A minibinder for the FAD assembly factor SdhE

The target was the FAD assembly factor SdhE from Pseudomonadota: MTGDAELETRRKRLLYRSVYRGNKENDILLGQFAQAHIEGFGALELDQYERLLNTSDNDIFDWITGKADVPPEADTPVLRQLLAFKVRF

The starting binder had this sequence: PLRSLKDLSDADRAAIEKALSEDSKEARKAFRRVIRKLLKAAGIKSKKKIKKKVKQAEKYLKELRKAAKQGYSENLGNVAIFGYLRQLRRPQ

Modelled complex:
Amino acid sequence: MTGDAELETRRKRLLYRSVYRGNKENDILLGQFAQAHIEGFGALELDQYERLLNTSDNDIFDWITGKADVPPEADTPVLRQLLAFKVRF
Amino acid sequence: PLRSLKDLSDADRAAIEKALSEDSKEARKAFRRVIRKLLKAAGIKSKKKIKKKVKQAEKYLKELRKAAKQGYSENLGNVAIFGYLRQLRRPQ
């Protein structure tokens, strides 16, 4: 499997996890975000995004709404993109 | 530079949340007041730019109210509006 094929397989898997996370609000937020950004993610961004997908819904929501500070270990360029993402309806 | 929203007062947060659930003159005025406060705190000083960004925020607020009537949860509206406020506070 080539490096490009491996990245594309990973993008598809993480996109699926974003759309089918099992929480209606998070499926909409993360699904739209992934559809807009994931094709531009290389290996580093995919690592950062996968770590974000392993994060609890409550932590993500608290960071987006500003109820909690983002801890240094979670403060990645990908998270910063999510914090600034406009959900559309 | 962008600032965290954690320092919003409880009253400011309540005004934003009320504007999502209630379309009244009072709620709209309070919403605009909070938005202007947030923009100024982020270093945006131009009256023209503030006016434009307030209009943008009000347009998005209307979209979120419409989505709520179509069955999207109030919680998603709250996440969406507070997330959007970070984008709005960018200098550009």

Every structure described here, and every verdict on whether an edit helped, harmed or preserved binding, was computed rather than measured.

The first mutant carried L76E. In the binder's fourth helix, Leu76 lay against the target's Glu25, Ile28 and Phe89. Predicted affinity declined, and the starting design remained the lead. The mutant could not be placed reliably on the target, but a carboxylate would plausibly be ill suited to a site with two nonpolar side chains and another acid.

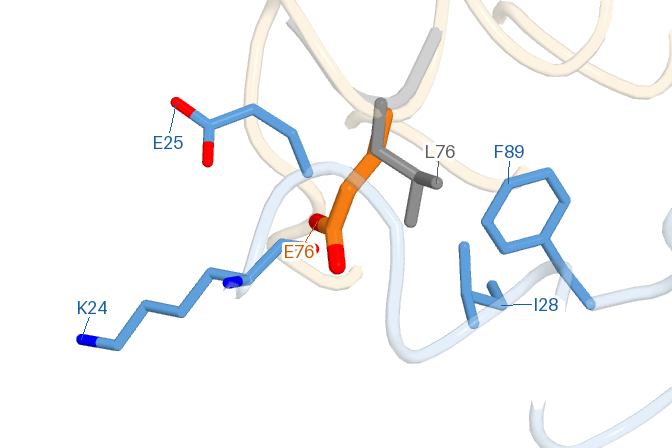
L76E is shown with the old side chain in gray, the new one in orange, and the target's Lys24, Glu25, Ile28 and Phe89 in blue. Dashes in these pictures mark polar contacts in a single prediction; some don't hold up in repeat predictions, and the text doesn't count them.

N75R changed the neighboring Asn75, which only grazed the target's Glu25 and Phe61. The computed effect on binding was favorable, and the mutant became the current lead. Arg75 hydrogen-bonded to the target's Asn58 and rested on Phe61. Its length probably let it reach a polar partner while covering part of the aromatic ring.

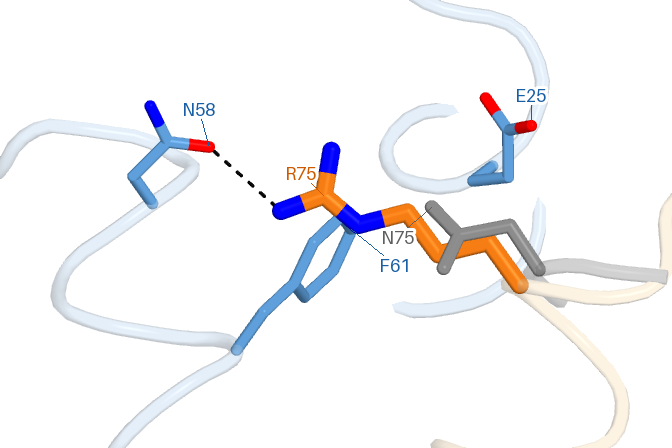
N75R is shown beside the target's Glu25, Asn58 and Phe61.

R75N+L76R+R86M removed that arginine, replaced Leu76 at its largely nonpolar site, and altered Arg86. Farther along the same helix, Arg86 hydrogen-bonded to the target backbone at Trp63 and Ile64 and touched Leu83. According to the prediction, the combination made the binder far worse at holding the target, and it was dropped. No dependable complex emerged. Each edit disturbed an existing contact, so the blame could not be apportioned.

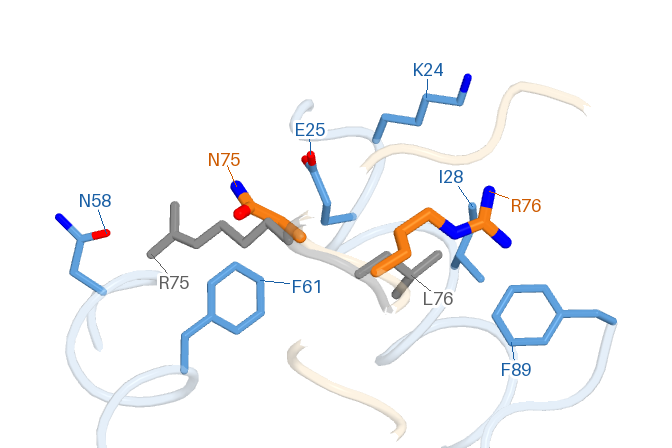
L76R and R75N are overlaid on the earlier design's pose, near the target's Glu25, Ile28, Asn58, Phe61 and Phe89.

R13M+L64M+Y72W acted outside the fourth helix. Arg13, in the first helix, bonded to the backbone of the target's Thr65. Leu64 in the third helix and Tyr72 in a loop both met the target's Phe89, and the tyrosine also reached Ile28. The edits left a much weaker predicted binder and were discarded. Its placement was uncertain; a lost hydrogen bond or a poorer fit around the target's Phe89 might have contributed.

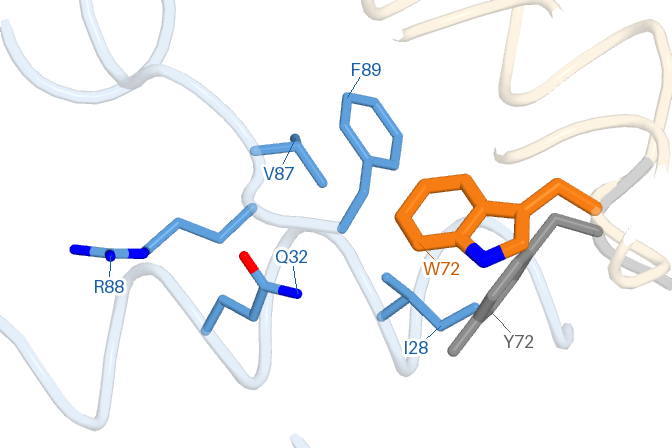
Y72W appears with the target's Ile28, Gln32, Val87, Arg88 and Phe89.

N78Q lengthened Asn78, a fourth-helix residue in marginal contact with the target's Thr65. Modelled affinity improved over the current lead, and the edit was kept. Gln78 lay against the target's Phe61, suggesting that the extra methylene brought the ring within reach. Elsewhere, the binder's Arg13, Val79 and Arg86 gained contacts with the target's Gly66, Leu29 and Ala84, respectively.

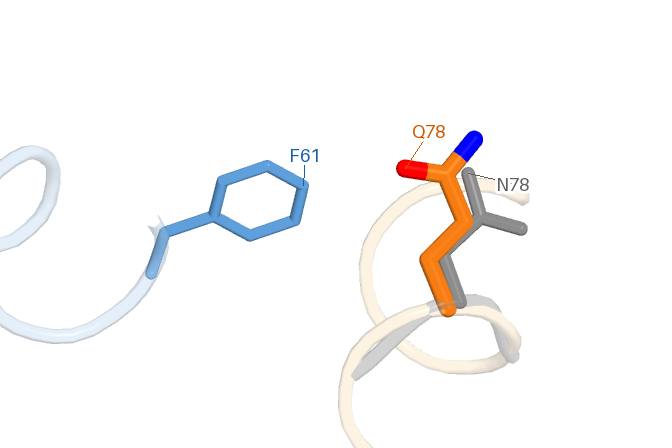
N78Q is drawn with the target's Phe61.

R13Q replaced Arg13, which by then hydrogen-bonded to the target backbone at both Thr65 and Gly66. Its predicted effect on binding was unfavorable, so arginine stayed. Gln13 made no lasting contact, and the binder's Gln87 took over from Arg86 against the target's Ala84. Glutamine can donate hydrogen bonds, but it was probably too short to span this gap.

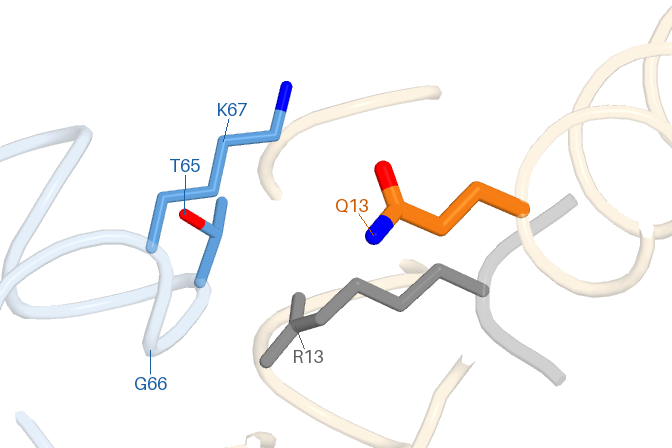
R13Q is shown near the target's Thr65, Gly66 and Lys67.

L2I altered the binder's N-terminal loop, where Leu2 touched the target's Asp75, Arg80 and Leu83. By the prediction, the binder held the target about as well as before, and the edit was not adopted. Ile2 had no persistent partner, which suggested that the leucine's contacts had contributed little.

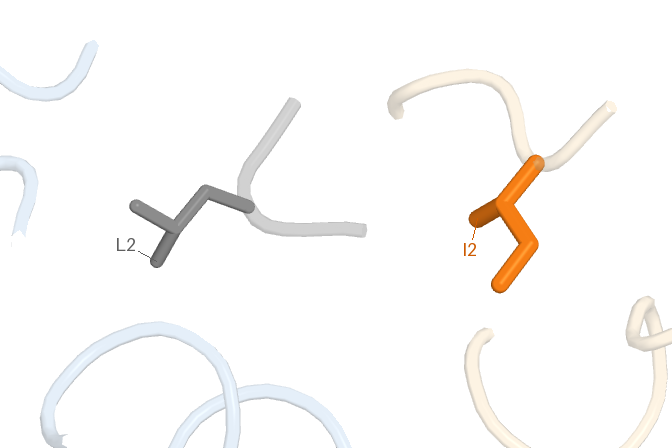
L2I is shown with the old binder overlaid on the new pose and no target residue close enough to draw.

R75H exchanged the arginine that bonded to the target's Asn58 and covered Phe61. It left a weaker binder in the calculation and was set aside. His75 touched the target's Glu25 and Phe61 but made no bond to Asn58. Like the original asparagine, it seemed to lack the reach, and perhaps the charge, that suited this position.

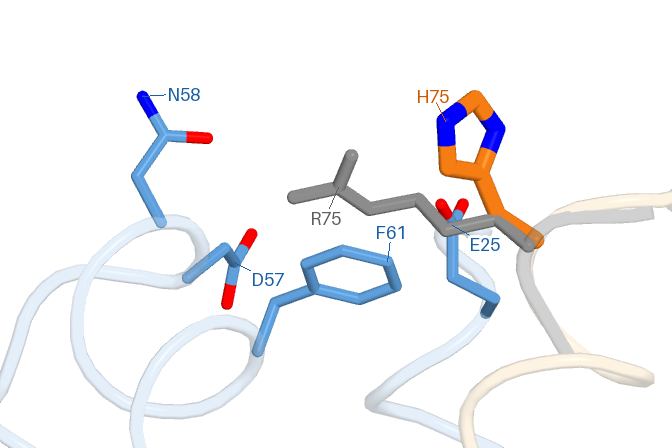
R75H appears among the target's Glu25, Asp57, Asn58 and Phe61.

R86M was then tried alone. In the current lead, Arg86 bonded to the target backbone at Trp63 and Ile64 and lay along Ile64, Leu83 and Ala84. Predicted affinity fell sharply, and arginine was retained. Met86 merely brushed the target's Ile64 and Leu83, while the binder's Ser73 and Gln78 lost their packing against the target's Glu25 and Phe61. Methionine resembles arginine's stem but cannot donate hydrogen bonds to backbone carbonyls, a likely cause of the loss.

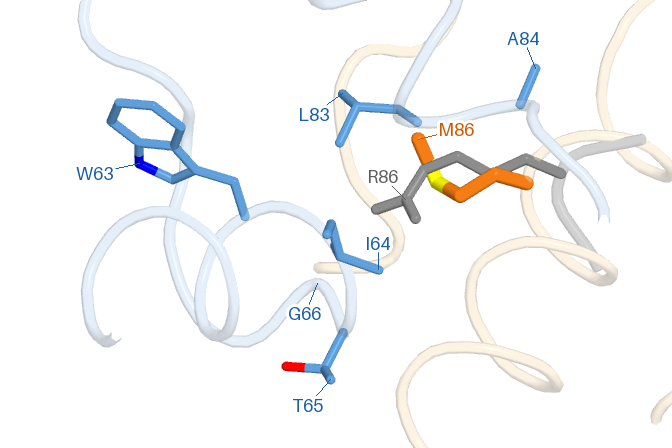
R86M is drawn with the target's Trp63, Ile64, Leu83 and Ala84.

V79M changed a fourth-helix valine that sat against the target's Leu29, Phe61 and Ile64. The computed effect on binding was strongly favorable, making this mutant the current lead. Met79 kept those partners and also reached the target's Glu25. The longer, flexible side chain probably filled the hydrophobic site more completely, and methionine also tends to suit a helix better than valine.

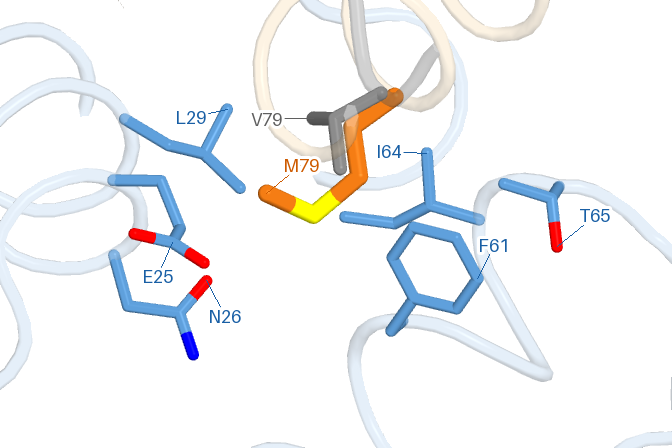
V79M is shown among the target's Glu25, Leu29, Phe61 and Ile64.

R75N+L76I+M79V combined two reversions with an isomer swap. Arg75 now formed a salt bridge with the target's Glu25 besides meeting Asn58 and Phe61, while Leu76 and Met79 occupied their nonpolar sites. The prediction made this binder far worse at holding the target, and it was rejected. Asn75 bonded to the target's Glu25 but lacked the salt bridge and the link to Asn58. Val79 no longer reached Glu25, whereas Ile76 kept leucine's partners. Undoing two earlier gains could account for the decline, leaving the effect of L76I unknown.

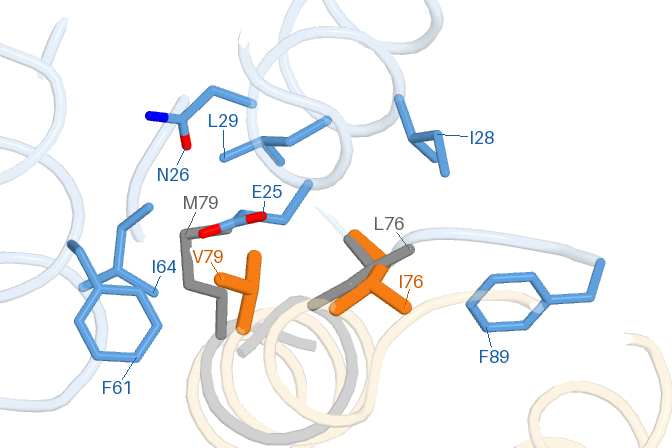
M79V and L76I appear with the target's Glu25, Ile28, Leu29, Phe61, Ile64 and Phe89.

L5I+L61A+F82Y altered three separate parts of the binder. Leu5 in the N-terminal loop skimmed the target's Thr65, Leu61 in the third helix had no regular target partner, and Phe82 in the fourth rested on that same threonine. Together the edits left a stronger predicted binder, and all were carried forward. Contacts at the edited positions stayed the same, although the binder's Lys6 gained packing against the target's Gly66 and Asp69. The loop may have settled more closely, but no single edit could be credited.

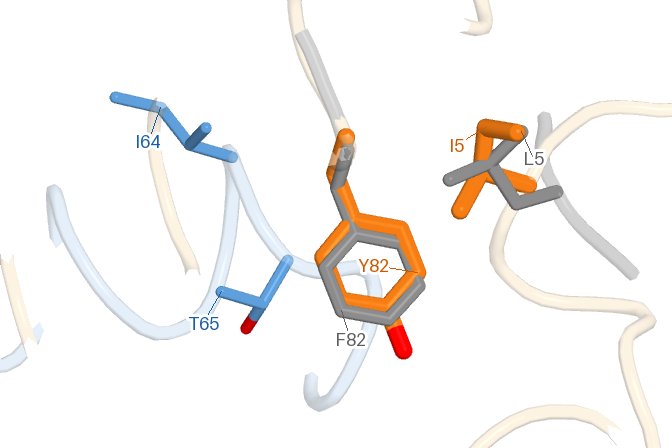
F82Y and L5I are shown beside the target's Ile64 and Thr65.

R86G removed the side chain of Arg86, whose hydrogen bonds now reached the target backbone at Leu83 as well as Trp63 and Ile64. Computed affinity dropped steeply, and the current lead stood. Gly86 scarcely met the target's Ala84, and the binder's Met79 and Gln87 lost contacts with the target's Leu29 and Ala84. Loss of the arginine's bonds was the likely cause, possibly compounded by glycine loosening the helix.

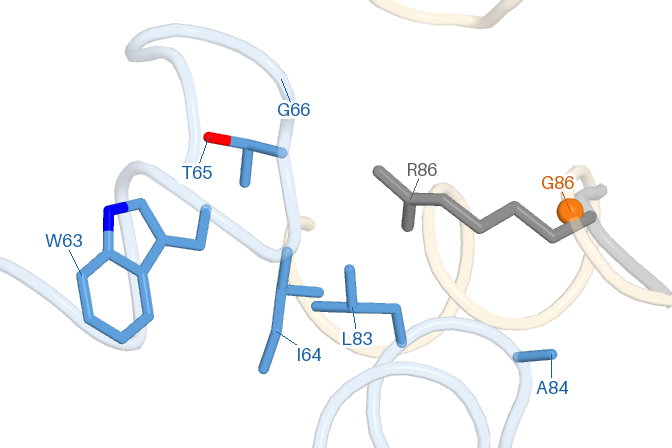
R86G is shown near the target's Trp63, Ile64, Leu83 and Ala84.

R86F put an aromatic ring in place of the same backbone-binding arginine. The predicted effect on binding was strongly unfavorable, and the edit was dropped. Phe86 lay against the target's Leu83 and Ala84 without hydrogen bonding. The binder's Leu2 and Arg3 picked up contacts, while its Lys6 lost both its packing and its salt bridge to the target's Asp69. Taken with methionine and glycine, this suggested that the site depended on arginine's hydrogen-bond donors and that bulk was no substitute.

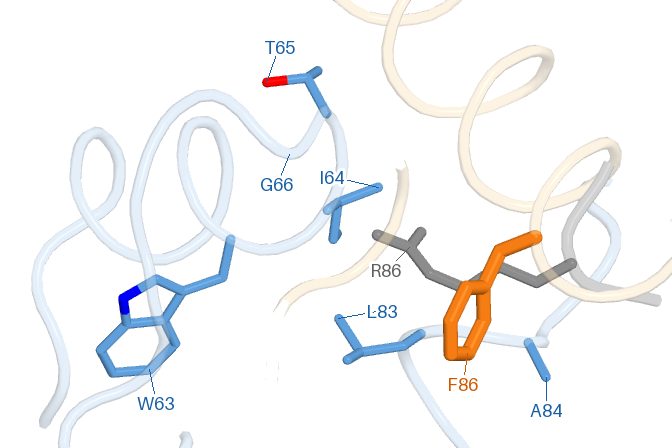
R86F appears with the target's Trp63, Ile64, Leu83 and Ala84.

R13Q+Y60D+G83Q again replaced the arginine bonded to the target's Thr65 and Gly66. It also changed Tyr60 in the third helix, which lay on the target's Lys86 and bonded to the Val87 backbone, and Gly83 in the fourth, which lightly touched the target's Ile64, Leu83, Ala84 and Phe85. According to the prediction, the mutant held the target far less well, and it was discarded. Gln13 only grazed the target's Lys67, and Asp60 found no stable partner. Gln83 met the target's Ile64 and bonded to the Phe85 backbone, but the binder's Ala80 and Arg86 lost packing against the target's Val87 and Ile64. Crowding was possible, though only R13Q had been shown unfavorable alone.

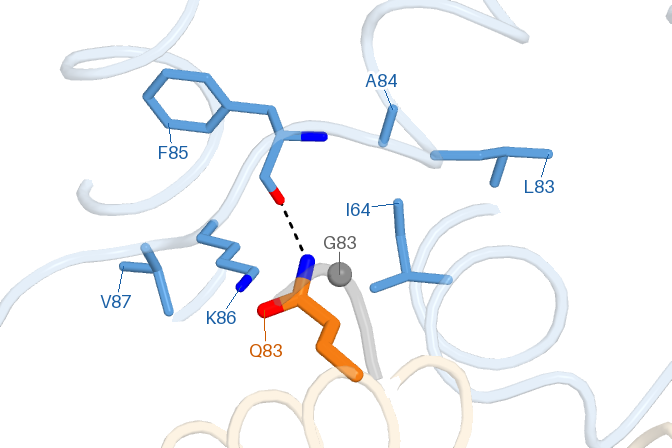
G83Q is drawn with the target's Ile64, Leu83, Ala84, Phe85, Lys86 and Val87.

K18R changed a first-helix lysine that had no sustained contact with the target. It left an about equally good predicted binder and was not kept. Arg18 also stayed clear of the interface, presumably making the exchange of one positive side chain for another immaterial.

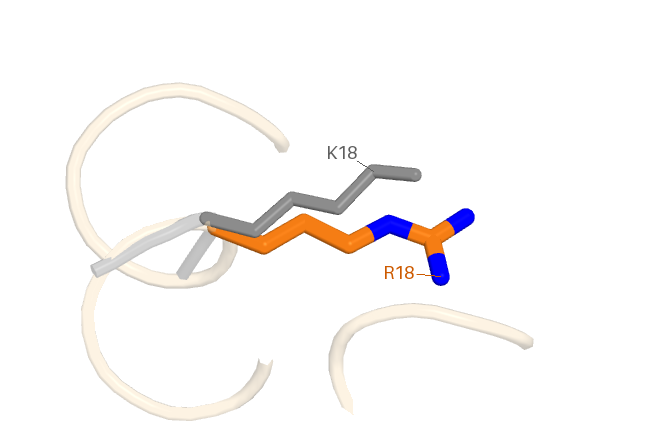
K18R is shown with no target residue near enough to draw.

E74K reversed the charge of Glu74, a fourth-helix residue without a consistent target partner. Modelled affinity showed no real departure from the current lead, which was retained. Lys74 likewise engaged nothing, so charge at this position appeared to matter little.

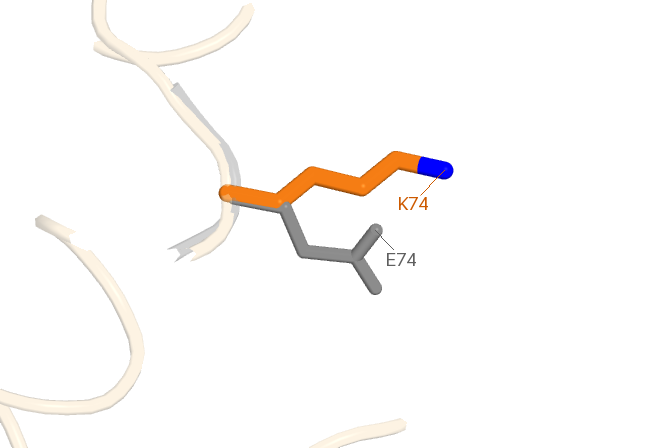
E74K is shown with no target residue in drawing range.

R90Q replaced an arginine in the binder's C-terminal loop that just brushed the target's Ala84. The computed effect on binding was essentially null, and the edit was not adopted. Gln90 made the same glancing contact, consistent with a peripheral role.

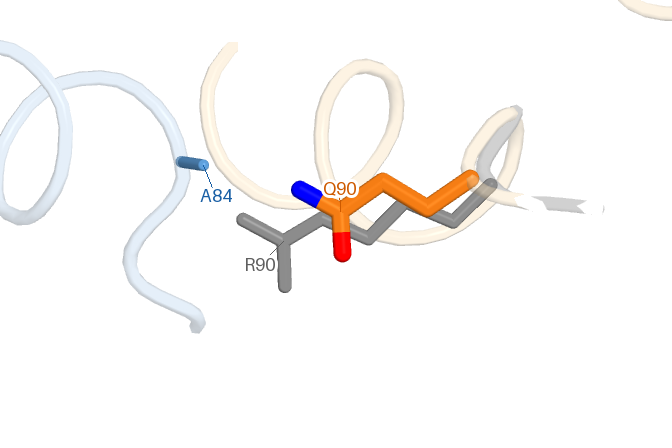
R90Q appears beside the target's Ala84.

The best design overall carried L5I+L61A+N75R+N78Q+V79M+F82Y. It was predicted to bind far better than the starting design, through a confidently modelled interface.

Its sequence was: PLRSIKDLSDADRAAIEKALSEDSKEARKAFRRVIRKLLKAAGIKSKKKIKKKVKQAEKYAKELRKAAKQGYSERLGQMAIYGYLRQLRRPQ

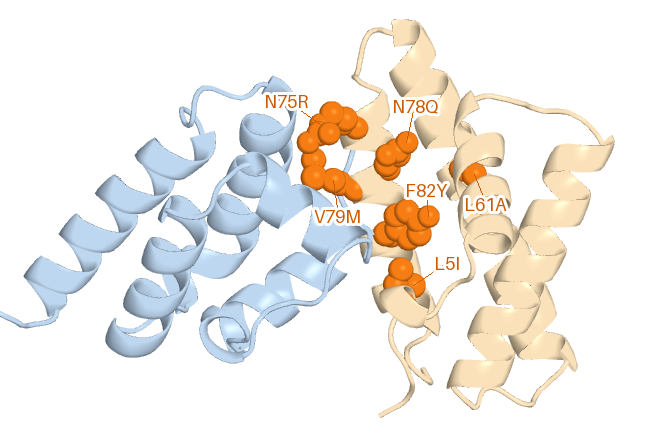
The final complex is shown with the target in pale blue, the binder in pale orange, and the side chains that differ from the start as orange spheres.

The predictions favored a binder that engaged SdhE mainly through its fourth helix. Nonpolar side chains suited the center, with Leu76 against the target's Ile28 and Phe89 and the long Met79 against its Leu29, Phe61 and Ile64. Long polar side chains suited the surroundings: Gln78 reached the target's Phe61, and Arg75 reached both that ring and Asn58. Exposed target backbone favored arginine, above all Arg86 at the target's Trp63, Ile64 and Leu83, and also Arg13 at its Thr65 and Gly66. The binder's Lys6, Tyr60, Leu64, Tyr72 and Tyr82 extended the interface, though their separate contributions were untested.

The predictions argued against an acid at binder position 76, shorter side chains at 13, 75, 78 and 79, and replacements for Arg86 that lacked its hydrogen-bond donors. They were indifferent to the edits tried at positions 2, 18, 74 and 90.